# Antibody variants against a tautomerase family protein

The target was a tautomerase family protein from Pseudomonadota: MPLARISVPEHLSQEQVRALADAVHEGLVETCKVPADDRFQLISRFQPSAMILNPTFPDVMRTPDASIVEITFLGGRSDDQKRKLYGYVVEKAVAAGFVPDDIMITLTENSPIDWSLGCGRAYDGHSAQ

The starting antibody Fv, with heavy chain (HC) and light chain (LC) each numbered sequentially, was: VH: QVQLQESGPGLVKPSETLSLTCTVSGFSLIHAAIHWVRQAPGKGLEWLGVITGKGKTRYNTPFTSRLTISVDTSKNQFSLKLSSVTAADTAVYYCARSDDYSLDHWGQGTLVTVSS VL: EIVLTQSPDFQSVTPKEKVTITCRASQSVVTNLHWYQQKPDQSPKLLIKHASTLMSGIPSRFSGSGSGTDFTLTINSLEAEDAATYYCQQFFSFPLTFGQGTKLEIK

Structure prediction before any mutation:
């Protein structure tokens, strides 16, 4: 049940944005044992003045296509799984015309109790009272 | 207060290696990107490549086999080496800093003549 | 690679007149298009970044406009000191490329 927030510059084509979103989901499935049906994504397009990214930190050469992927998901993935996730997403994004240095990914891990997927129920099977 | 200054020998013999230094001040090198641009006499501007303060490089395609750009942060210096030079490499060589995807500060340039 | 084509290559102009220089990109650069002024025996100087943002210290007679593939640099009342070569440049994608230049001379 990962939730992804994908923030892109408004000038990216519909095809590139879709390819990045697919790469993120496929990466989670292939590298982090996410079930294929667990897809929850928010895609936001930003005007140039609304998206301020350092061009070179920490040792990259970003272009104006630079985009941010934020993923919140359950803890328990290893460092190796996370490294493979980053590599997979970037590889697929590059195939869709992104520069590798333009994909920034951050992860936030939490517990089953931190999710309510509907009906006021915690994901651990307990209802909020 | 941002300053860039190119230096080098001015005259290089054909087939030898052109070596230039860009000495910088007035900004943090760790987040810097320094570009090399050249201009043959009476001609336009030609982008050669870029380096970050941590040494990541990208070269323009015609130069990938001959061009090396490097950085020495302890000396506030960026260096360019172009091997196997010919008369076609005669130009004024500039270093320039990029900020927000534009080249906002340039050195004064140094002329390199390739001649026997 | 993105080719930038400037027009005209040369222009002889009378002081106080309006000057327009164009730059056409072979594919969209959105607004990542910059203008430089180079006076004889000097290094290039950034005038305008991102199509229309005037750099600090540049006279207000300079302005830029455009997006996508078609861009314009305008000098509203030419001064003698504006005699120079002007270059457009894109940093939308690698490699960085420059236009061929537009030389302005004073009549």
């Amino acid at each position: 049940m990962p939730l992804a927030r994908i923030s892109v510059p408004e000038h990216l084509s519909q095809e590139q944005v879709r390819a990045l979103a697919d790469a993120v989901h496929e990466g989670l499935v292939e590298t982090c044992k996410v079930p294929a049906d667990d897809r929850f994504q928010l895609i936001s397009r930003f005007q140039p003045s609304a998206m301020i990214l350092n061009p070179t930190f920490p040792d990259v050469m970003r272009t104006p296509d630079a985009s941010i992927v934020e993923i919140t998901f359950l803890g328990g993935r290893s460092d190796d799984q996370k490294r493979k996730l980053y590599g997979y997403v970037v590889e697929k994004a590059v195939a869709a015309g992104f520069v590798p240095d333009d994909i920034m990914i951050t992860l936030t891990e939490n517990s089953p109790i931190d999710w309510s997927l509907g009906c006021g129920r915690a994901y651990d099977g307990h209802s909020a009272q | 207060q941002v300053q860039l200054q190119e230096s080098g020998p001015g005259l290089v013999k054909p087939s030898e290696t052109l070596s230039l230094t860009c000495t910088v001040s007035g900004f943090s090198l760790i987040h810097a990107a320094i570009h090399w641009v050249r201009q043959a006499p009476g001609k336009g501007l030609e982008w050669l490549g870029v380096i970050t303060g941590k040494g990541k490089t990208r070269y323009n395609t015609p130069f990938t086999s001959r061009l090396t750009i490097s950085v020495d942060t302890s000396k506030n210096q960026f260096s360019l080496k172009l091997s196997s030079v010919t008369a076609a490499d005669t130009a004024v060589y500039y270093c320039a800093r990029s900020d927000d995807y534009s080249l906002d500060h340039w050195g004064q340039g140094t002329l390199v003549t390739v001649s026997s | 690679e993105i080719v930038l084509t400037q027009s005209p290559d040369f222009q002889s102009v009378t002081p106080k007149e309006k000057v327009t220089i164009t730059c056409r990109a072979s594919q969209s650069v959105v607004t990542n298009l910059h203008w430089y002024q180079q006076k004889p025996d000097q290094s290039p100087k950034l005038l305008i970044k991102h199509a229309s943002t005037l750099m600090s210290g540049i006279p207000s007679r300079f302005s830029g406009s455009g997006s996508g593939t078609d861009f314009t640099l305008t000098i509203n009342s030419l001064e003698a000191e504006d005699a120079a070569t002007y270059y457009c440049q894109q940093f939308f994608s690698f490699p960085l490329t420059f236009g061929q230049g537009t030389k302005l001379e004073i009549k």

Every structure and effect described here was computed, not measured.

1. The HC V50I + Y101I variant showed poorer predicted binding than its parent, the starting design. It enlarged a hydrophobic side chain in CDR-H2 and removed an aromatic ring and hydroxyl from CDR-H3. Neither antibody could be placed reliably on the target, so contacts could not explain the loss.

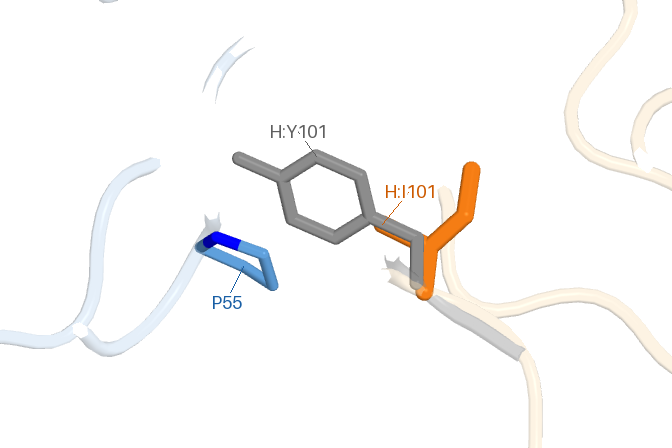
HC Y101I near target P55, with the parent laid onto the variant's pose, the old side chain gray, the new one orange and the target blue. In every panel, a dashed line is a polar contact in that particular model; some don't hold up in repeat predictions, and the text doesn't count them.

2. HC T52Y + D100W left the modelled hold on the target looser than the parent's. Both substitutions put large aromatics in place of small polar residues, and one removed a negative charge. With the binding geometry uncertain, neither bulk nor charge could be singled out.

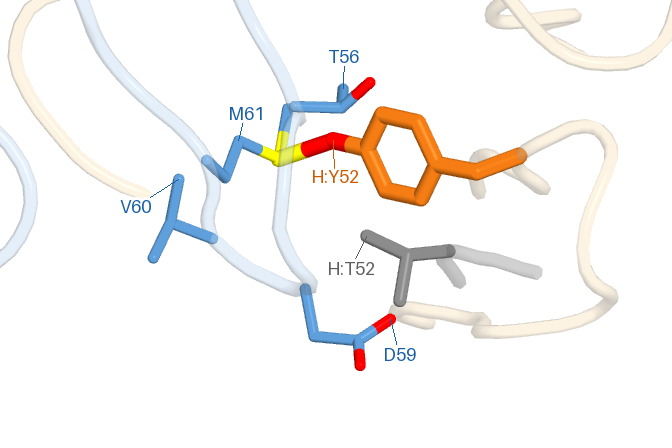
HC T52Y beside target T56, D59, V60 and M61.

3. The HC K56Y + R58K variant was predicted to lose affinity. CDR-H2 gave up a positive charge at position 56 and kept one at 58, although lysine offers fewer hydrogen bond donors than arginine. No dependable structure showed which change mattered.

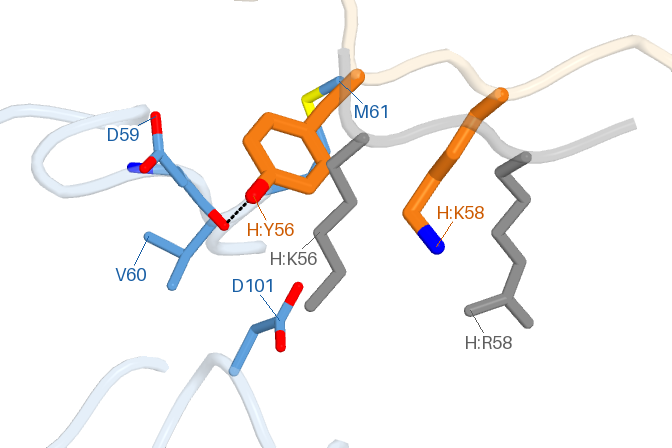
HC K56Y + R58K with target D59, V60, M61 and D101.

4. The HC G55R + K56Y variant showed weaker computed binding. It shifted a positive charge one place along CDR-H2, added a ring and removed a glycine. Glycine permits turns that other residues resist, but the modelled complex was too uncertain to support that explanation.

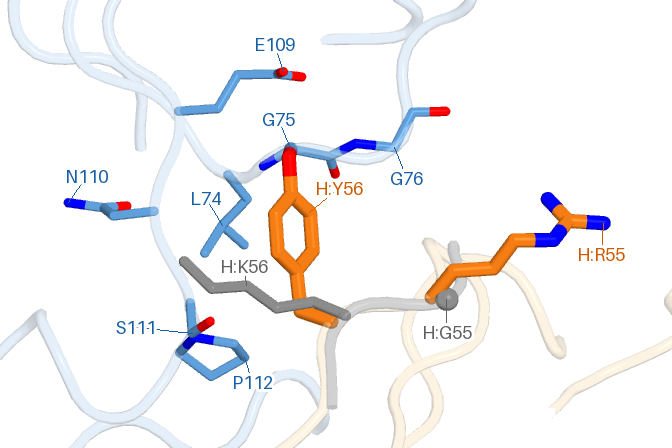
HC G55R + K56Y near target L74 to G76 and E109 to P112, with the parent laid onto the variant's pose.

5. LC F91Y + F92V loosened the predicted grip on the target. One CDR-L3 phenylalanine gained a hydroxyl, while its neighbor became a short, branched side chain. The antibody's placement remained unresolved, as did the cause of the decline.

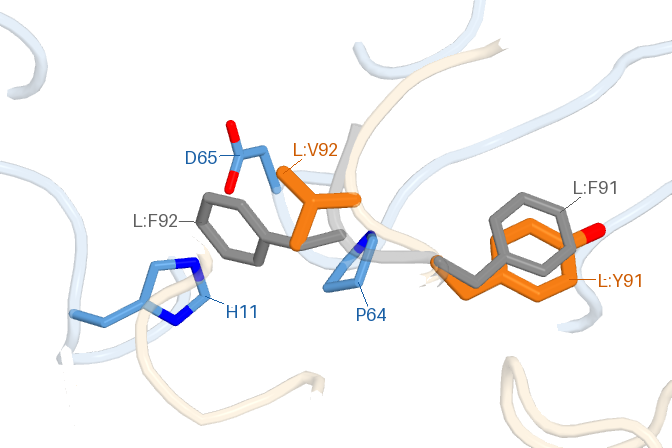
LC F91Y + F92V with target H11, P64 and D65.

6. The HC I51V + T52N variant was expected to have less affinity than the parent. These were modest changes in chemistry, trimming a carbon from one side chain and exchanging a hydroxyl for an amide on the next. There were no trustworthy contacts to compare.

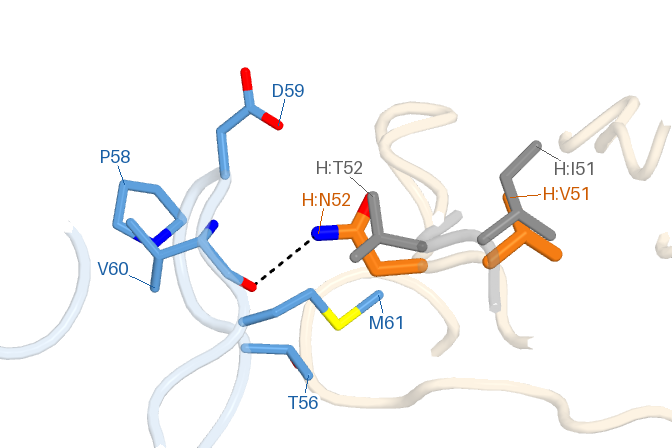
HC I51V + T52N alongside target T56 and P58 to M61.

7. The HC G55R + LC F92V variant bound less well in the prediction. Each substitution had now appeared in two unfavorable pairs, which cast suspicion on both. However, neither had been tried alone, and this combination also lacked a well-defined binding mode.

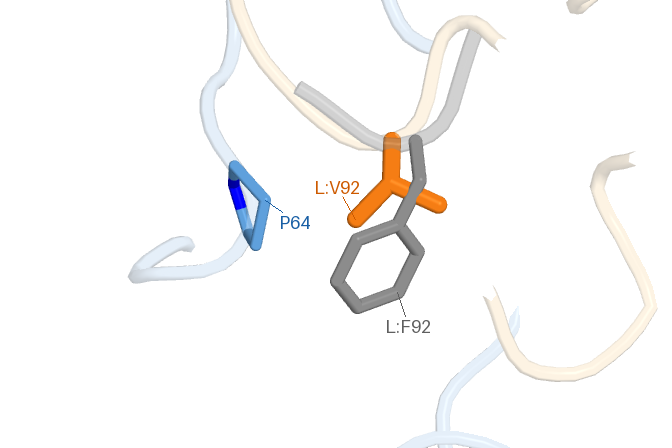
LC F92V near target P64, with the parent superimposed on the variant's pose.

8. HC Y101V + LC F94Y left the computed hold weaker than the parent's. As in variant 1, a branched aliphatic residue replaced the CDR-H3 tyrosine. That hinted that the tyrosine was useful, although the accompanying substitutions and uncertain structures left the point open.

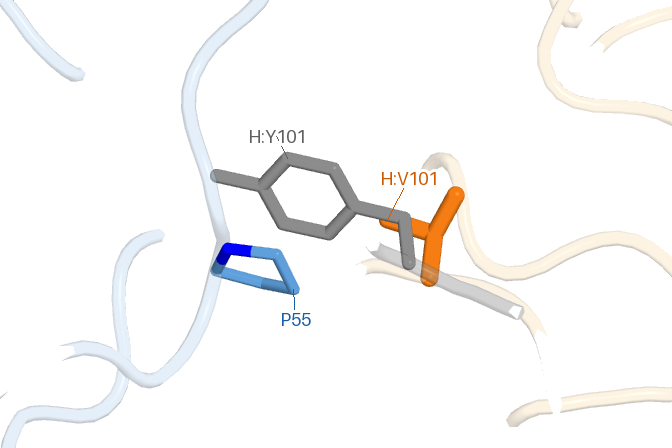
HC Y101V near target P55, with the parent laid onto the variant's pose.

9. The HC K56W + LC N32M variant was predicted to give up affinity. Two polar side chains became larger and more hydrophobic, without settling the antibody into a convincing position on the target. The starting design remained the parent, with none of the substitutions so far carried forward.

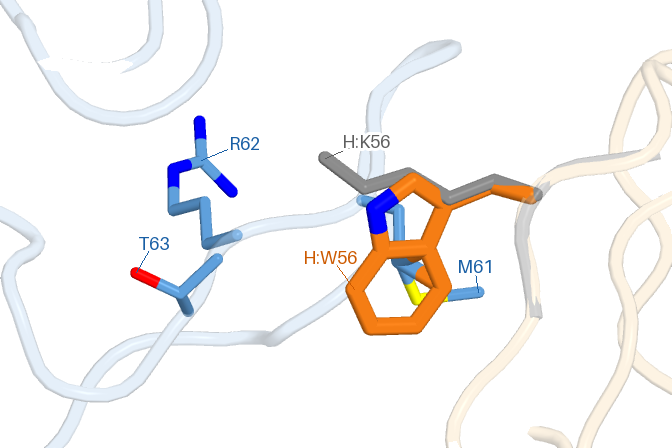
HC K56W near target M61, R62 and T63, with the parent superimposed on the variant's pose.

10. The HC H31W + LC V30S variant showed better predicted binding and became the new parent. The antibody now had a credible position on the target. In CDR-H1, HC W31 made backbone hydrogen bonds to target N54 and T56 and rested against target N54 and F57, a reasonable setting for a broad aromatic ring. LC S30, in CDR-L1, only grazed target H11 and P48. The tryptophan had the more conspicuous contacts, but the substitutions arrived together, so neither could take the credit alone.

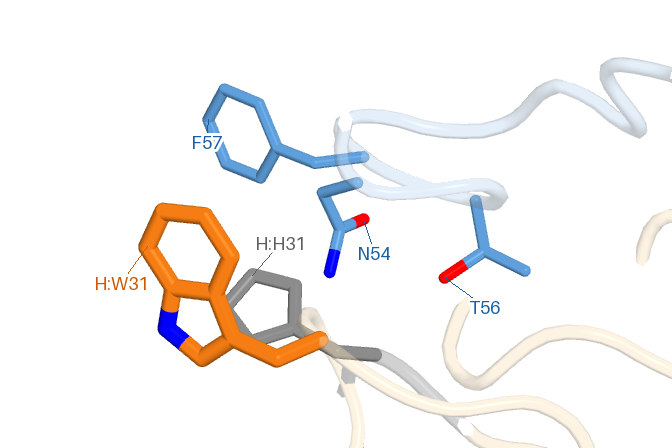
HC H31W with target N54, T56 and F57.

11. HC K54R + Y101R left the modelled hold far looser, and the parent was retained. In the parent, HC K54 lay against target D59. HC Y101 nestled among target P55, R62, T63 and P64 and formed a hydrogen bond to the T63 backbone. The variant could no longer be placed reliably. Losing the tyrosine seemed the likelier cause: aromatic rings pack well against proline, whereas arginine would bring a positive charge near target R62. The milder HC K54R change could also have contributed.

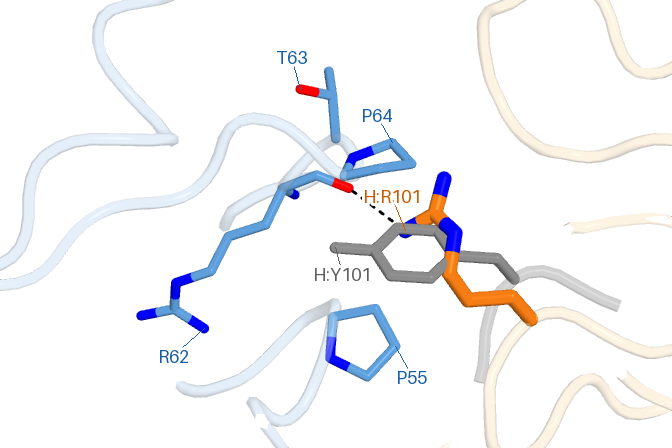
HC Y101R with target P55, R62, T63 and P64.

12. The HC G55Y + K56Y variant was predicted to lose a great deal of affinity and was dropped. In the parent, HC G55 brushed target D59, while HC K56 ran along target D59 and M61 and formed a salt bridge with target D101. The variant had no dependable binding geometry. Tyrosine could not supply the charge that suited this acidic patch, and a ring in place of glycine may have crowded the loop. Either effect would fit the earlier losses involving these positions.

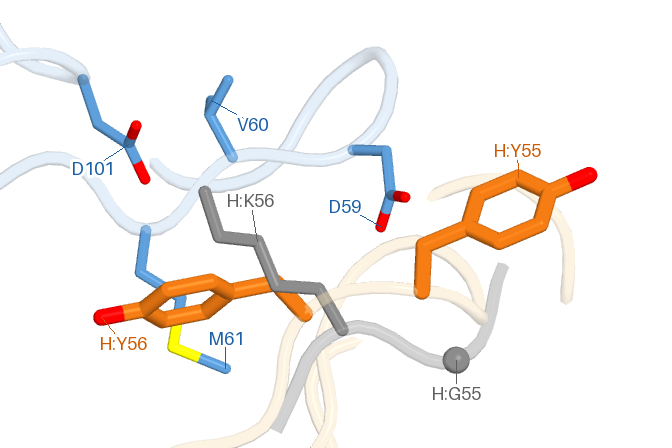
HC G55Y + K56Y near target D59, V60, M61 and D101, with the variant laid onto the parent's pose.

13. The HC A32H + LC F92M variant showed stronger computed binding and took over as the parent. HC A32 had made a backbone hydrogen bond to target T56, which the histidine only skimmed, and the backbone bond from HC W31 to T56 disappeared too. LC M92 sat against target H11 and P64, just as the phenylalanine had. Flexible methionine may have fitted that surface more comfortably while keeping a reach that valine lacked. Still, the contacts did not explain the gain, which came despite lost hydrogen bonds.

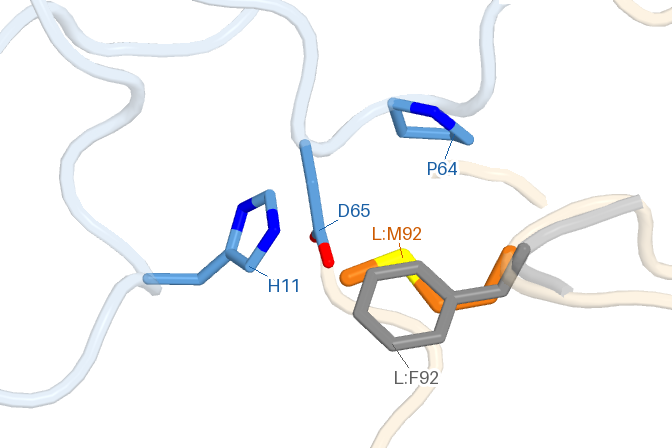
LC F92M beside target H11, P64 and D65.

14. HC A33K + Y101D made the predicted grip far weaker and was not kept. HC A33 had made only glancing contact with target T56, while HC Y101 still packed against target P55 and R62 to P64 and bonded to the T63 backbone. The variant's position became uncertain. Aspartate was probably too short and polar to replace the ring, and lysine may have been hard to accommodate at HC 33. Every variant replacing HC Y101 had fared worse, though always with a second substitution present.

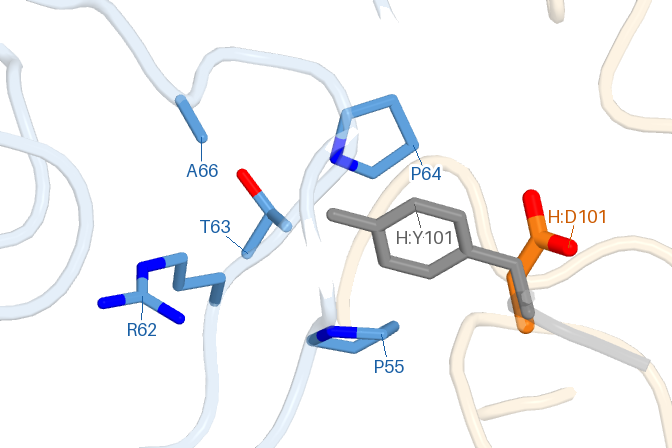
HC Y101D near target P55, R62, T63, P64 and A66, with the variant laid onto the parent's pose.

15. The HC W31H + S102T variant was predicted to gain affinity and became the parent. Restoring histidine at HC 31 preserved the backbone hydrogen bond to target N54 and the packing against N54 and F57, so the smaller ring appeared sufficient. Neither serine nor threonine at HC 102 touched the target consistently. Threonine might have influenced the shape of CDR-H3 beside HC Y101, but the unchanged contacts offered no clear reason for the improvement.

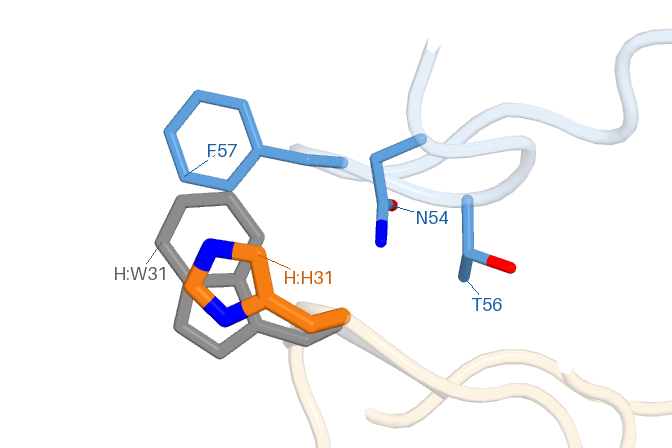
HC W31H with target N54, T56 and F57.

16. The HC A33N + I51L variant showed poorer modelled binding, so the parent stayed. Where alanine had scarcely reached target T56, HC N33 packed against it and added a hydrogen bond. HC 51 remained at the fringe of target M61 with either side chain. Elsewhere, HC T52 lost its packing against target T56, and HC K56 lost its packing against target D59. The new hydrogen bond may therefore have come at the expense of the fit of CDR-H2.

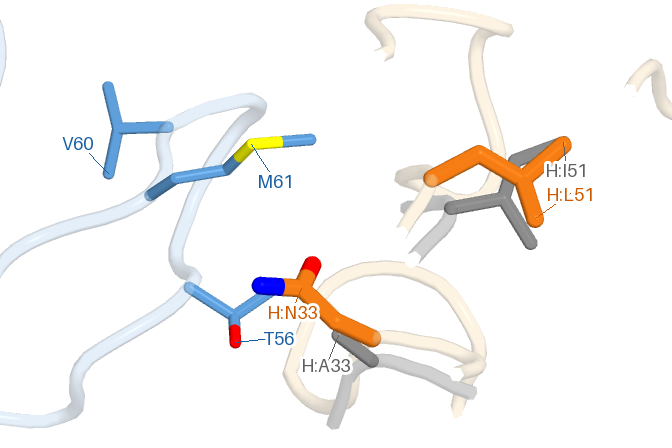
HC A33N + I51L with target T56, V60 and M61.

The best design overall was variant 15, which differed from the start by HC A32H + S102T and LC V30S + F92M. Its predicted binding was far better than the starting design's, and its interface was modelled with moderate confidence.

Its sequence was: VH: QVQLQESGPGLVKPSETLSLTCTVSGFSLIHHAIHWVRQAPGKGLEWLGVITGKGKTRYNTPFTSRLTISVDTSKNQFSLKLSSVTAADTAVYYCARSDDYTLDHWGQGTLVTVSS VL: EIVLTQSPDFQSVTPKEKVTITCRASQSVSTNLHWYQQKPDQSPKLLIKHASTLMSGIPSRFSGSGSGTDFTLTINSLEAEDAATYYCQQFMSFPLTFGQGTKLEIK

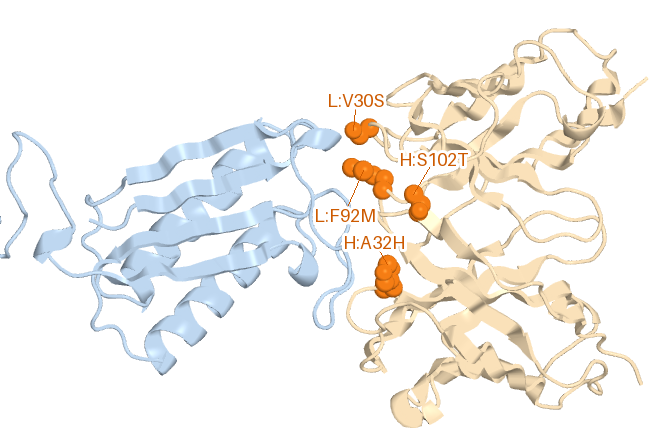
The whole final complex, with the target pale blue, the antibody pale orange and side chains that differ from the start as orange spheres.

The predictions favored a binder that covered the target loop from N54 to P64. The best-supported feature was tyrosine at HC 101, with its ring against the target's prolines and a hydrogen bond to the T63 backbone. In CDR-H2, the favored pattern was lysine at HC 54 and 56 beside target D59, with glycine between them and HC K56 also pairing with target D101. A small polar HC T52 hydrogen bonded to target D59 and joined HC V50, K56 and R58 and LC F94 around target M61.

On one flank, the preferred design set a hydrophobic HC I30 and a ring at HC 31 against target F57, with histidine large enough for the job. On the other, LC N32 and a long, nonpolar LC M92 met target P64. It also carried LC S30, HC H32 and HC T102, though these made little or no steady contact.

The predictions disfavored variants with charged or branched aliphatic residues at HC 101, aromatics at HC 56, bulky residues at HC 55, larger side chains at HC 33 or 52, or valine at LC 92. Because every variant changed two residues, each of these preferences remained an inference. The steepest predicted losses came with replacing HC Y101 or the HC G55 and K56 pair, making them the first residues to preserve.